# Designing an antibody Fv against a bacterial DUF5678 domain-containing protein

Target: MSPHELIERAEETYRGVYQGALKDELERTAWGKFLIINVDTGEHLLADTRAEALRQFRARFPYAPSYVLRVGVLPVVA

Starting Fv, with VH and VL each numbered sequentially: VH: QVQLVQSGAEVKKPGASVKVSCKVSGYDADDYDIHWVRQAPGKGLEWMGGFNNFFGMIIYAQKFQGRVTMTEDTSTDTAYMELSSLRSEDTAVYYCATSPINVIYGGWLGPWGQGTLVTVSS VL: QSVVTQPPSVSAAPGQKVTISCSGSSSNKGIYGVSWYQQLPGTAPKLLIYDNSKRPSGIPDRFSGSKSGTSATLGITGLQTGDEADYYCGTLDDNSWELVFGGGTKLTVL

Computed backbone of the complex, before any changes:
Amino acid sequence: MSPHELIERAEETYRGVYQGALKDELERTAWGKFLIINVDTGEHLLADTRAEALRQFRARFPYAPSYVLRVGVLPVVA
Amino acid sequence: QVQLVQSGAEVKKPGASVKVSCKVSGYDADDYDIHWVRQAPGKGLEWMGGFNNFFGMIIYAQKFQGRVTMTEDTSTDTAYMELSSLRSEDTAVYYCATSPINVIYGGWLGPWGQGTLVTVSS
Amino acid sequence: QSVVTQPPSVSAAPGQKVTISCSGSSSNKGIYGVSWYQQLPGTAPKLLIYDNSKRPSGIPDRFSGSKSGTSATLGITGLQTGDEADYYCGTLDDNSWELVFGGGTKLTVL
């Protein structure tokens, strides 16, 4: 799968899983935690640190691509 | 405000190694990824490596694979790039730069450190 | 060797506009997440445009970016002498997951 194809799938998963279902609740209950989403299935995990999120994800989904974000934190480009 | 402050200039002989440091302030280490880019005198920018969010690991540019190691010390908010088996063509300014983690794909860089000149001469 | 190509130089008078292109090679199916960087003489690069067309805080709107197919364009209007610099595009290589830069474009304001 090319980078372009994977990016498009990740955008669809982000839009559907996070923005469409989880964002409002997680911003209330889990601000600053790390959400990691299985790009292939939309399944997800929460963790207190990025390293923990990655470790738990690889244990559960050893072959799936992931997308990790920090709940409530916007990209900073300054 | 995010700031990246790099270690000072270095002069090395061929075959040696160099380790450049990049101290980051004004940002939580879990909010950004560090990339390394070099620029030989009078030449363009050349990406050396950085963290890839889809694979959860550092990806090294193929040109440097086997010679470069990128590490971070979270207790001091300092990233390191070590390049081994130096040659004269490795003479360049070495930059660290940030990429935010909350993007679908990494690939843009800023802010940047001030650069570290590494001169390899015999 | 750059996966993307830029013209080596462009020039225009103060107050005018200029565009700088960034074109994918024939072996690359596209360019993705294009970023643009300004490098003033003796300084580190500075991000001007990210994600094809977005401006970081503090970048004036006379800098613009666009993308069409395998090509991207940086536009600069209201040219000032302080805009003289090298400009680089950056993109994700569709074959290697590497960030690649164009060869750079020197802008001269005459």
């Amino acid at each position: 799968m090319s980078p372009h194809e994977l990016i498009e799938r990740a955008e669809e998963t982000y839009r559907g899983v996070y923005q469409g279902a989880l964002k409002d609740e997680l911003e209330r209950t889990a601000w600053g935690k790390f959400l990691i989403i299985n790009v292939d299935t939309g399944e997800h995990l929460l963790a207190d640190t990025r390293a923990e999120a990655l470790r738990q994800f690889r244990a559960r989904f050893p072959y799936a691509p992931s997308y990790v974000l920090r709940v409530g934190v916007l990209p900073v480009v300054a | 405000q995010v700031q990246l402050v790099q270690s000072g200039a270095e002069v090395k002989k061929p075959g040696a190694s160099v380790k450049v440091s990049c101290k980051v302030s004004g940002y939580d280490a879990d909010d950004y990824d560090i990339h390394w880019v070099r620029q030989a005198p009078g030449k363009g920018l050349e990406w050396m490596g950085g963290f890839n969010n889809f694979f959860g690991m550092i990806i090294y540019a193929q040109k440097f694979q086997g010679r470069v190691t990128m590490t971070e010390d979270t207790s001091t908010d300092t990233a390191y790039m070590e390049l081994s088996s130096l040659r004269s063509e490795d003479t360049a300014v070495y930059y660290c730069a940030t990429s935010p983690i909350n993007v679908i794909y990494g690939g843009w860089l800023g802010p940047w450190g001030q650069g570290t000149l590494v001169t390899v001469s015999s | 060797q750059s996966v993307v190509t830029q013209p080596p130089s462009v020039s225009a008078a103060p107050g005018q506009k200029v565009t700088i292109s960034c074109s994918g090679s024939s072996s690359n199916k596209g360019i993705y997440g294009v970023s643009w960087y300004q490098q003033l003489p003796g300084t580190a690069p500075k991000l001007l445009i990210y994600d094809n067309s977005k401006r970081p805080s503090g970048i004036p709107d006379r800098f613009s970016g666009s993308k069409s197919g395998t090509s991207a364009t940086l536009g600069i209007t209201g040219l000032q002498t302080g805009d003289e610099a090298d400009y680089y595009c950056g993109t994700l290589d569709d074959n290697s997951w590497e960030l690649v830069f164009g060869g750079g474009t020197k802008l001269t304001v005459l």

The structures and effects on binding described here all come from computation, and none has been measured.

## CDR-H2 and CDR-H3

Round 1 makes the swap VH F55D, which probably leaves the binder holding the target far less tightly than the reference, the best design so far and for now the starting Fv. F55, in CDR-H2, only grazes target R58. An aspartate might be expected to pair with that arginine, but the variant has no reliably modelled pose. So light a contact does not explain so large a loss, and the swap is dropped.

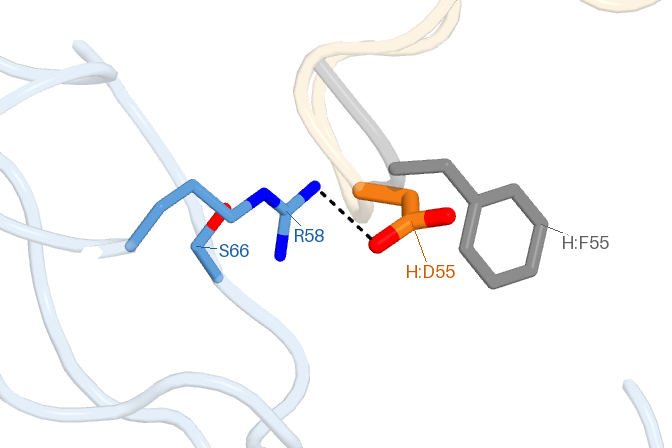
VH F55D is shown near target R58 and S66, with the old side chain in gray, the new one in orange and target residues in blue. These views use one predicted model apiece and draw its polar contacts as dashes; only those that persist from model to model count as bonds in the text.

In round 2, introducing VH F54V into the reference produces a predicted loss in binding. F54 lies against target L6, I7 and A10 while its backbone hydrogen-bonds to that of target S66. Valine keeps the backbone bond, but its side chain reaches only L6. It appears too short to cover this hydrophobic face of the helix, so F54 stays.

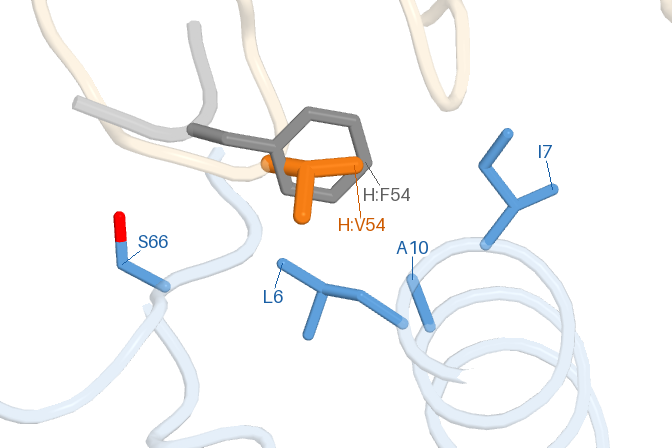
VH F54V is shown with target L6, I7, A10 and S66.

Carrying VH N102G in round 3, the binder probably binds about as well as the reference. N102, in CDR-H3, touches target L69 and P75 and hydrogen-bonds to the backbone of V73. Glycine gives up these contacts and makes a backbone hydrogen bond to target Y67. Either the new bond compensates or the asparagine adds little, and the reference is unchanged.

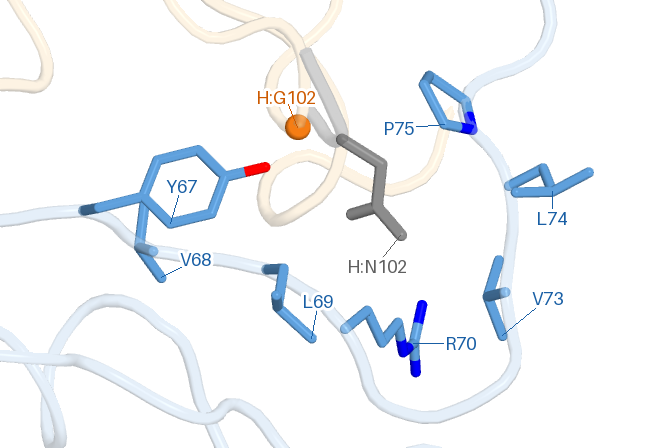
VH N102G is shown with target Y67, L69, V73 and P75.

With VH G56L and VH Y105R together in round 4, the reference is predicted to be outperformed. G56 hardly reaches target L54, whereas leucine nestles against L54, F57 and R58 and hydrogen-bonds to R58 through its backbone. In CDR-H3, Y105 rests on target I7, while arginine forms a salt bridge with target E11. Nearby, VH F55 gains contact with target L6, and VH F51 loses contact with target R50.

Filling a hydrophobic gap and pairing opposite charges are both plausible benefits, but their shares cannot be separated. Both swaps enter the reference.

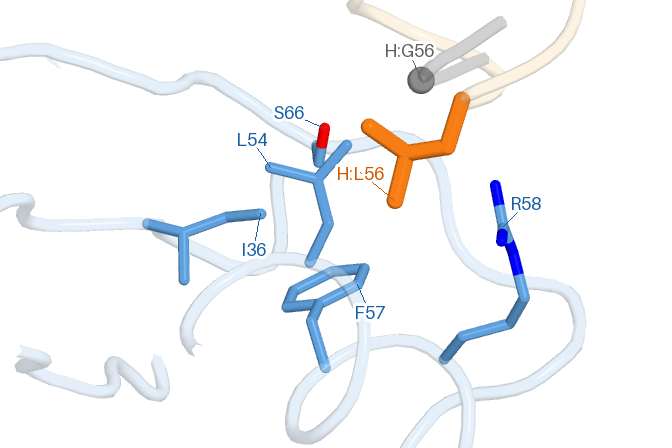
VH G56L is shown with target I36, L54, F57, R58 and S66.

## CDR-H1 and its neighbours

The predicted effect of VH D31L in round 5 is to strengthen binding. D31 forms a salt bridge with target R70. Leucine gives up that bridge and settles against R70, V73 and P75, although VH Y32 and VH N102 each lose a contact as well.

An exposed salt bridge can be worth little, because both charges must shed water to form it. Covering valine, proline and the aliphatic part of arginine seems to be worth more here. L31 is carried forward.

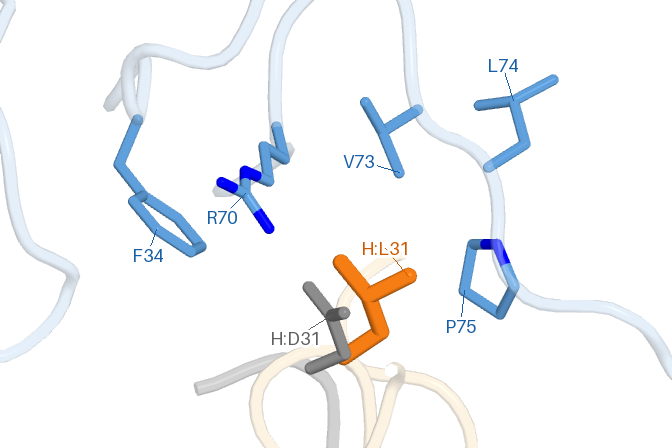
VH D31L is shown with target R70, V73 and P75.

Round 6 tries VH D30A next door, which probably leaves binding about as tight as before. D30 leans on target F34. Alanine keeps that contact and adds a backbone hydrogen bond to target R50, while VH Y27 gains contact with target V76 and VH L56 loses contact with target I36. The carboxylate seems dispensable in this design, but with no clear gain, D30 remains.

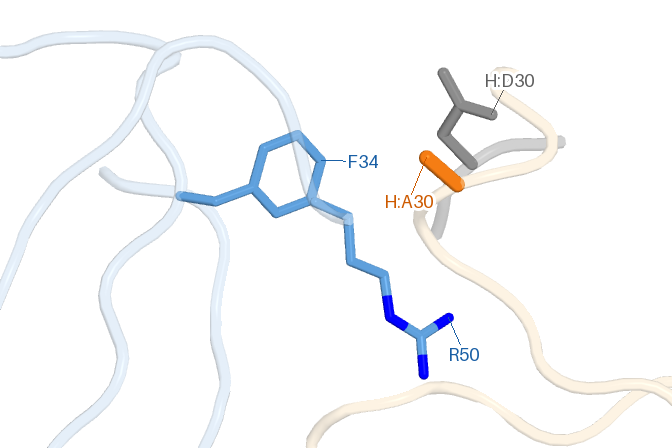
VH D30A is shown with target F34 and R50.

Introduced together in round 7, VH D30E and VH L56Y produce a loss in computed binding. Glutamate preserves the contact with target F34 and adds a hydrogen bond to the backbone of R50. The larger change is at VH 56, where leucine touches target I36, L54, F57, R58 and S66. Tyrosine retains only L54 and R58 and loses the backbone bond to R58.

A broad, rigid ring may fit this recess less well than leucine, though the glutamate could also contribute. Neither swap is kept.

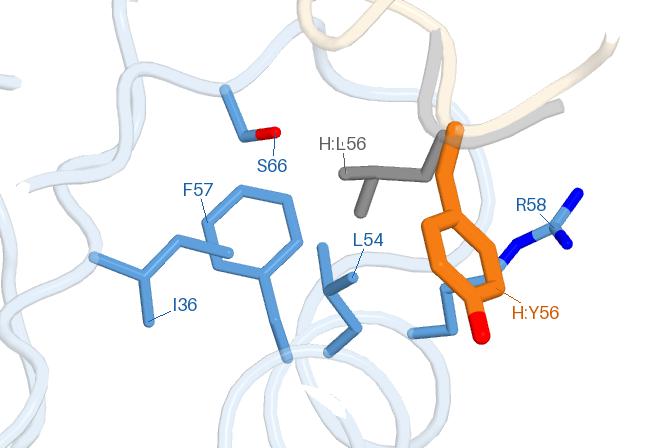
VH L56Y is shown with target I36, L54, F57, R58 and S66.

Carrying VH L31N and VH R105I in round 8, the binder is probably far weaker than the reference. Asparagine replaces leucine's packing against target R70, V73 and P75 with a hydrogen bond to R70. Isoleucine gives up the salt bridge to target E11 and only brushes I7.

Each swap mismatches its surroundings, putting a polar group by a hydrophobic patch and a hydrophobic group by an acidic one. The result at VH 31 agrees with round 5, but the loss cannot be divided between the two swaps. The reference stands.

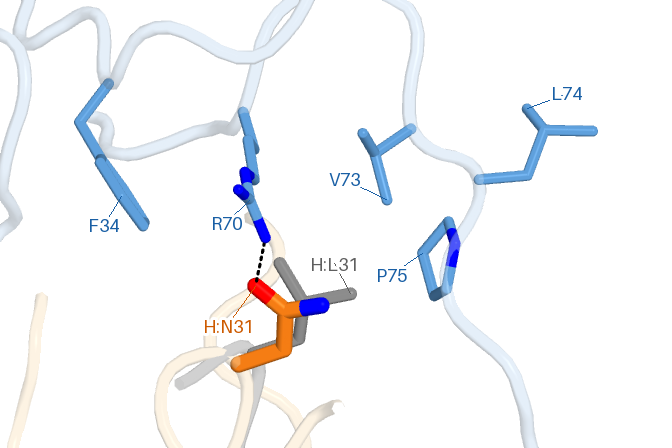
VH L31N is shown with target R70, V73 and P75.

## The target's first helix and its tail

With VL Y32Q and VL P56I in round 9, the reference is expected to be roughly matched. Y32, in CDR-L1, lies against target P3, H4 and I7 and hydrogen-bonds to the backbone of H4. Glutamine retains only the packing against H4. In CDR-L2, isoleucine touches target V77 and A78 as proline does, although VL S57 loses its backbone bond to V77.

The thinner contacts carry no evident cost, so these positions may be tolerant, or the two effects may cancel. Neither swap is adopted.

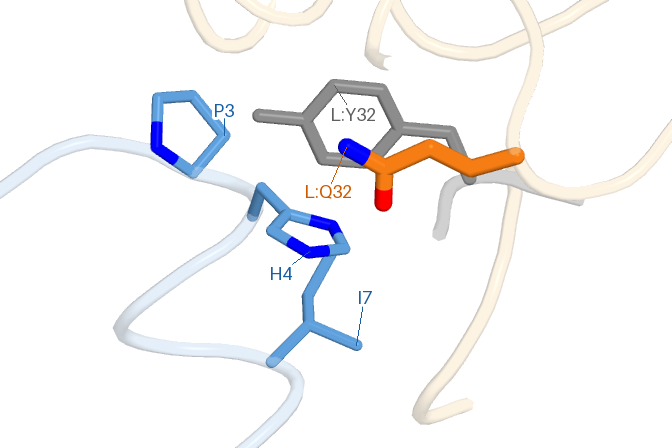
VL Y32Q is shown with target P3, H4 and I7.

Round 10 pairs VH F54I with VH M57K, and their predicted effect is to strengthen binding. Isoleucine keeps the contacts with target L6 and I7 and the backbone bond to S66, trading A10 for P65. M57 only skims target R58, and lysine finds no lasting partner. Elsewhere, VL Y32 gains a hydrogen bond to target E8 and VL L92 gains one to target H4, while VH I104 loses some packing.

Unlike the valine of round 2, isoleucine still reaches I7, which suggests that reach matters more than an aromatic ring. The gain belongs to the pair, however, and both swaps join the reference.

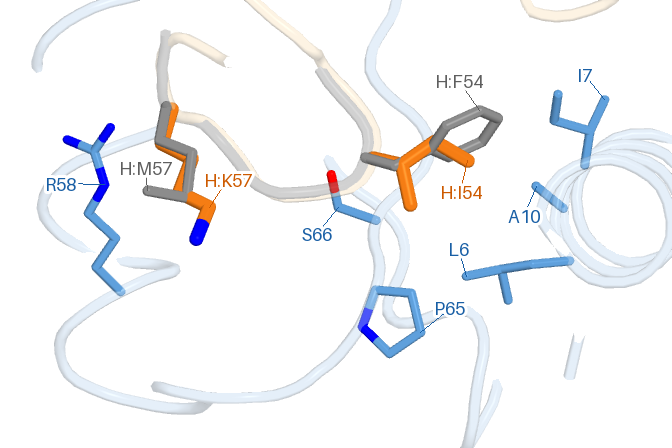
VH F54I and VH M57K are shown with target L6, I7, A10, R58, P65 and S66.

In round 11, VH D33S and VL Y32F probably leave the binder gripping the target less tightly. D33, in CDR-H1, forms a salt bridge with target R50, which serine scarcely touches. Phenylalanine lacks the hydroxyl that bonds to target E8, and it keeps I7 while losing H4 and E8. VL L92 also lets go of H4. Losing either polar interaction could account for the decline, and both swaps are discarded.

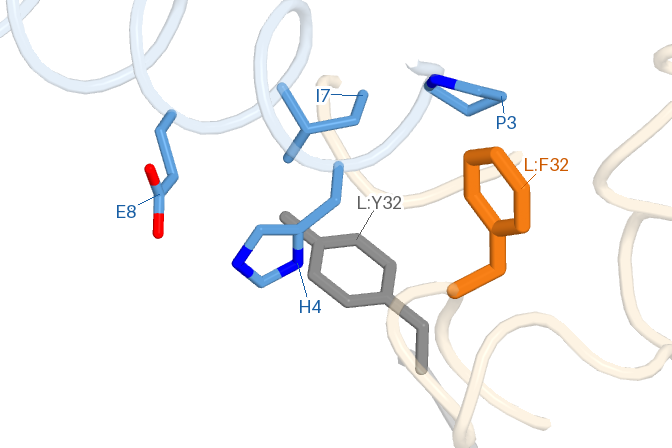
VL Y32F is shown with target P3, H4, I7 and E8.

## CDR-H2 and its partners across the interface

Introducing VH N53P and VH R105K in round 12 produces a predicted loss in binding. N53 hydrogen-bonds to target R50 and touches V68, and proline keeps only the backbone bond to S66. In the current reference, R105 pairs with target E8 and lies close to the like charge of R15. Lysine makes no salt bridge and only just meets E11.

Conserving a charge need not conserve an interaction, since lysine is shorter and lacks arginine's broad hydrogen-bonding group. Either swap may be responsible, and neither is retained.

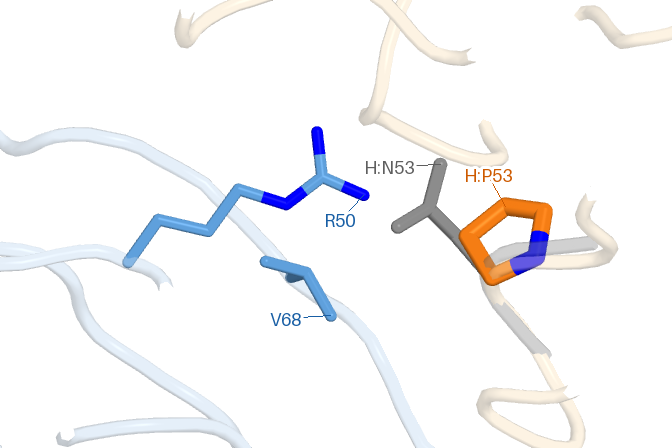
VH N53P is shown with target R50 and V68.

Carrying VH I54V and VH L56M in round 13, the binder is probably much weaker than the reference. Valine keeps target L6, P65 and the backbone bond to S66, but again misses I7. Methionine reproduces leucine's contacts with target L54, F57, R58 and S66. Its greater flexibility may carry a cost, but the contacts alone do not explain the size of the drop. The reference is unchanged.

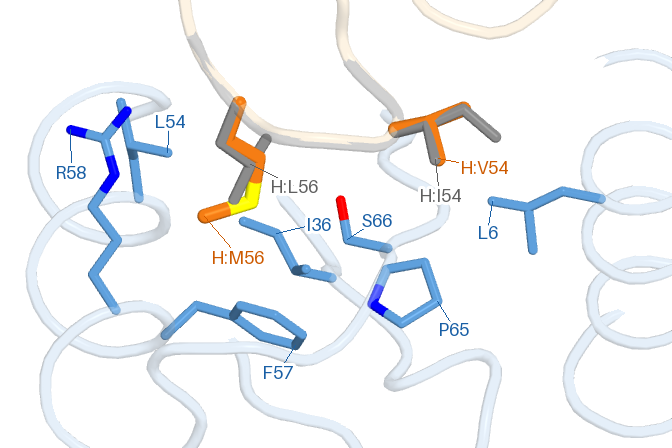
VH L56M and VH I54V are shown with target L6, L54, F57, R58, P65 and S66.

With VH I54V and VL Y32F in round 14, the reference is predicted to remain the better binder. Valine loses target I7 and P65, and phenylalanine again loses target H4 and the hydrogen bond to E8. New packing by VH I104 and VH R105 evidently fails to compensate.

Every variant with valine at VH 54 misses I7 there and fares worse, including the single swap of round 2. The case against VL F32 is less certain, because it never appears alone. Both swaps are set aside.

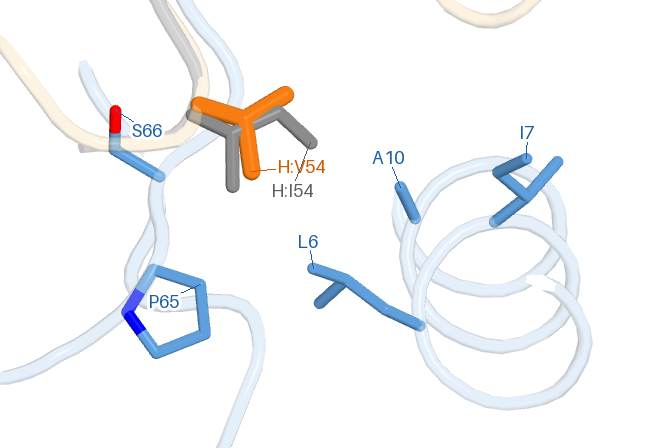
VH I54V is shown with target L6, I7, A10, P65 and S66.

## The light-chain rim

In round 15, the predicted effect of VL I31L and VL P56A is to leave binding much as it is. Neither isoleucine nor leucine at VL 31 stays in contact with the target. Alanine at VL 56 loses target V77 but keeps A78, which VL L47 and S57 now also touch. The target's tail seems able to settle in more than one way, and the reference is retained.

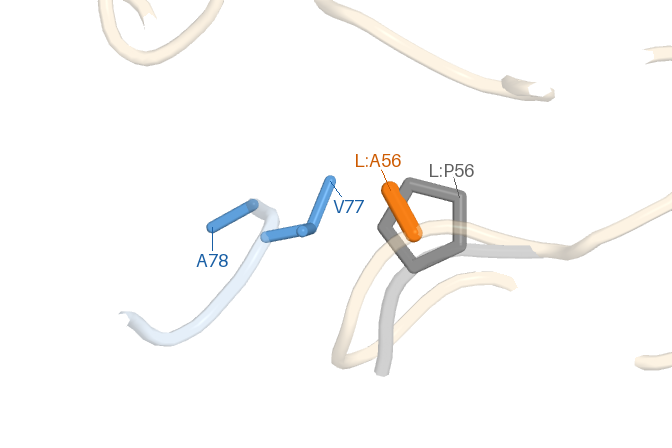
VL P56A is shown with target V77 and A78.

## What the target wants

The best design is the reference from round 10, carrying VH D31L, F54I, G56L, M57K and Y105R. Its interface is modelled with confidence, and it is predicted to bind far better than the starting Fv.

Final sequence: VH: QVQLVQSGAEVKKPGASVKVSCKVSGYDADLYDIHWVRQAPGKGLEWMGGFNNIFLKIIYAQKFQGRVTMTEDTSTDTAYMELSSLRSEDTAVYYCATSPINVIRGGWLGPWGQGTLVTVSS VL: QSVVTQPPSVSAAPGQKVTISCSGSSSNKGIYGVSWYQQLPGTAPKLLIYDNSKRPSGIPDRFSGSKSGTSATLGITGLQTGDEADYYCGTLDDNSWELVFGGGTKLTVL

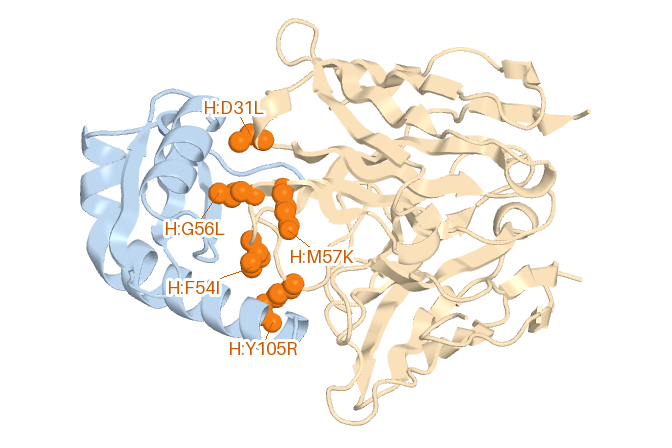
The whole final complex is shown with the target in pale blue, the binder in pale orange and the side chains that differ from the start as orange spheres.

The predictions favor well-fitted hydrophobic side chains at three sites. Leucine at VH 31 covers target R70, V73 and P75, and is the only gain traced to a single swap. VH 54 needs enough length to reach target I7, as isoleucine and phenylalanine do. Leucine at VH 56 suits the recess by target L54 and F57.

Around these sites, the predictions favor arginine at VH 105 facing target E8 and E11, and VH D33 and N53 facing target R50. Tyrosine at VL 32 appears preferable to phenylalanine, although a design with glutamine there holds its own. These preferences, like that at VH 56, rest on paired swaps. VH 30, VH 102, VL 31 and VL 56 look more forgiving.

The predictions argue against valine at VH 54 and aspartate at VH 55, the latter without a dependable pose to explain why. More tentatively, they disfavor a small polar residue at VH 31, tyrosine or methionine at VH 56, and isoleucine or lysine at VH 105.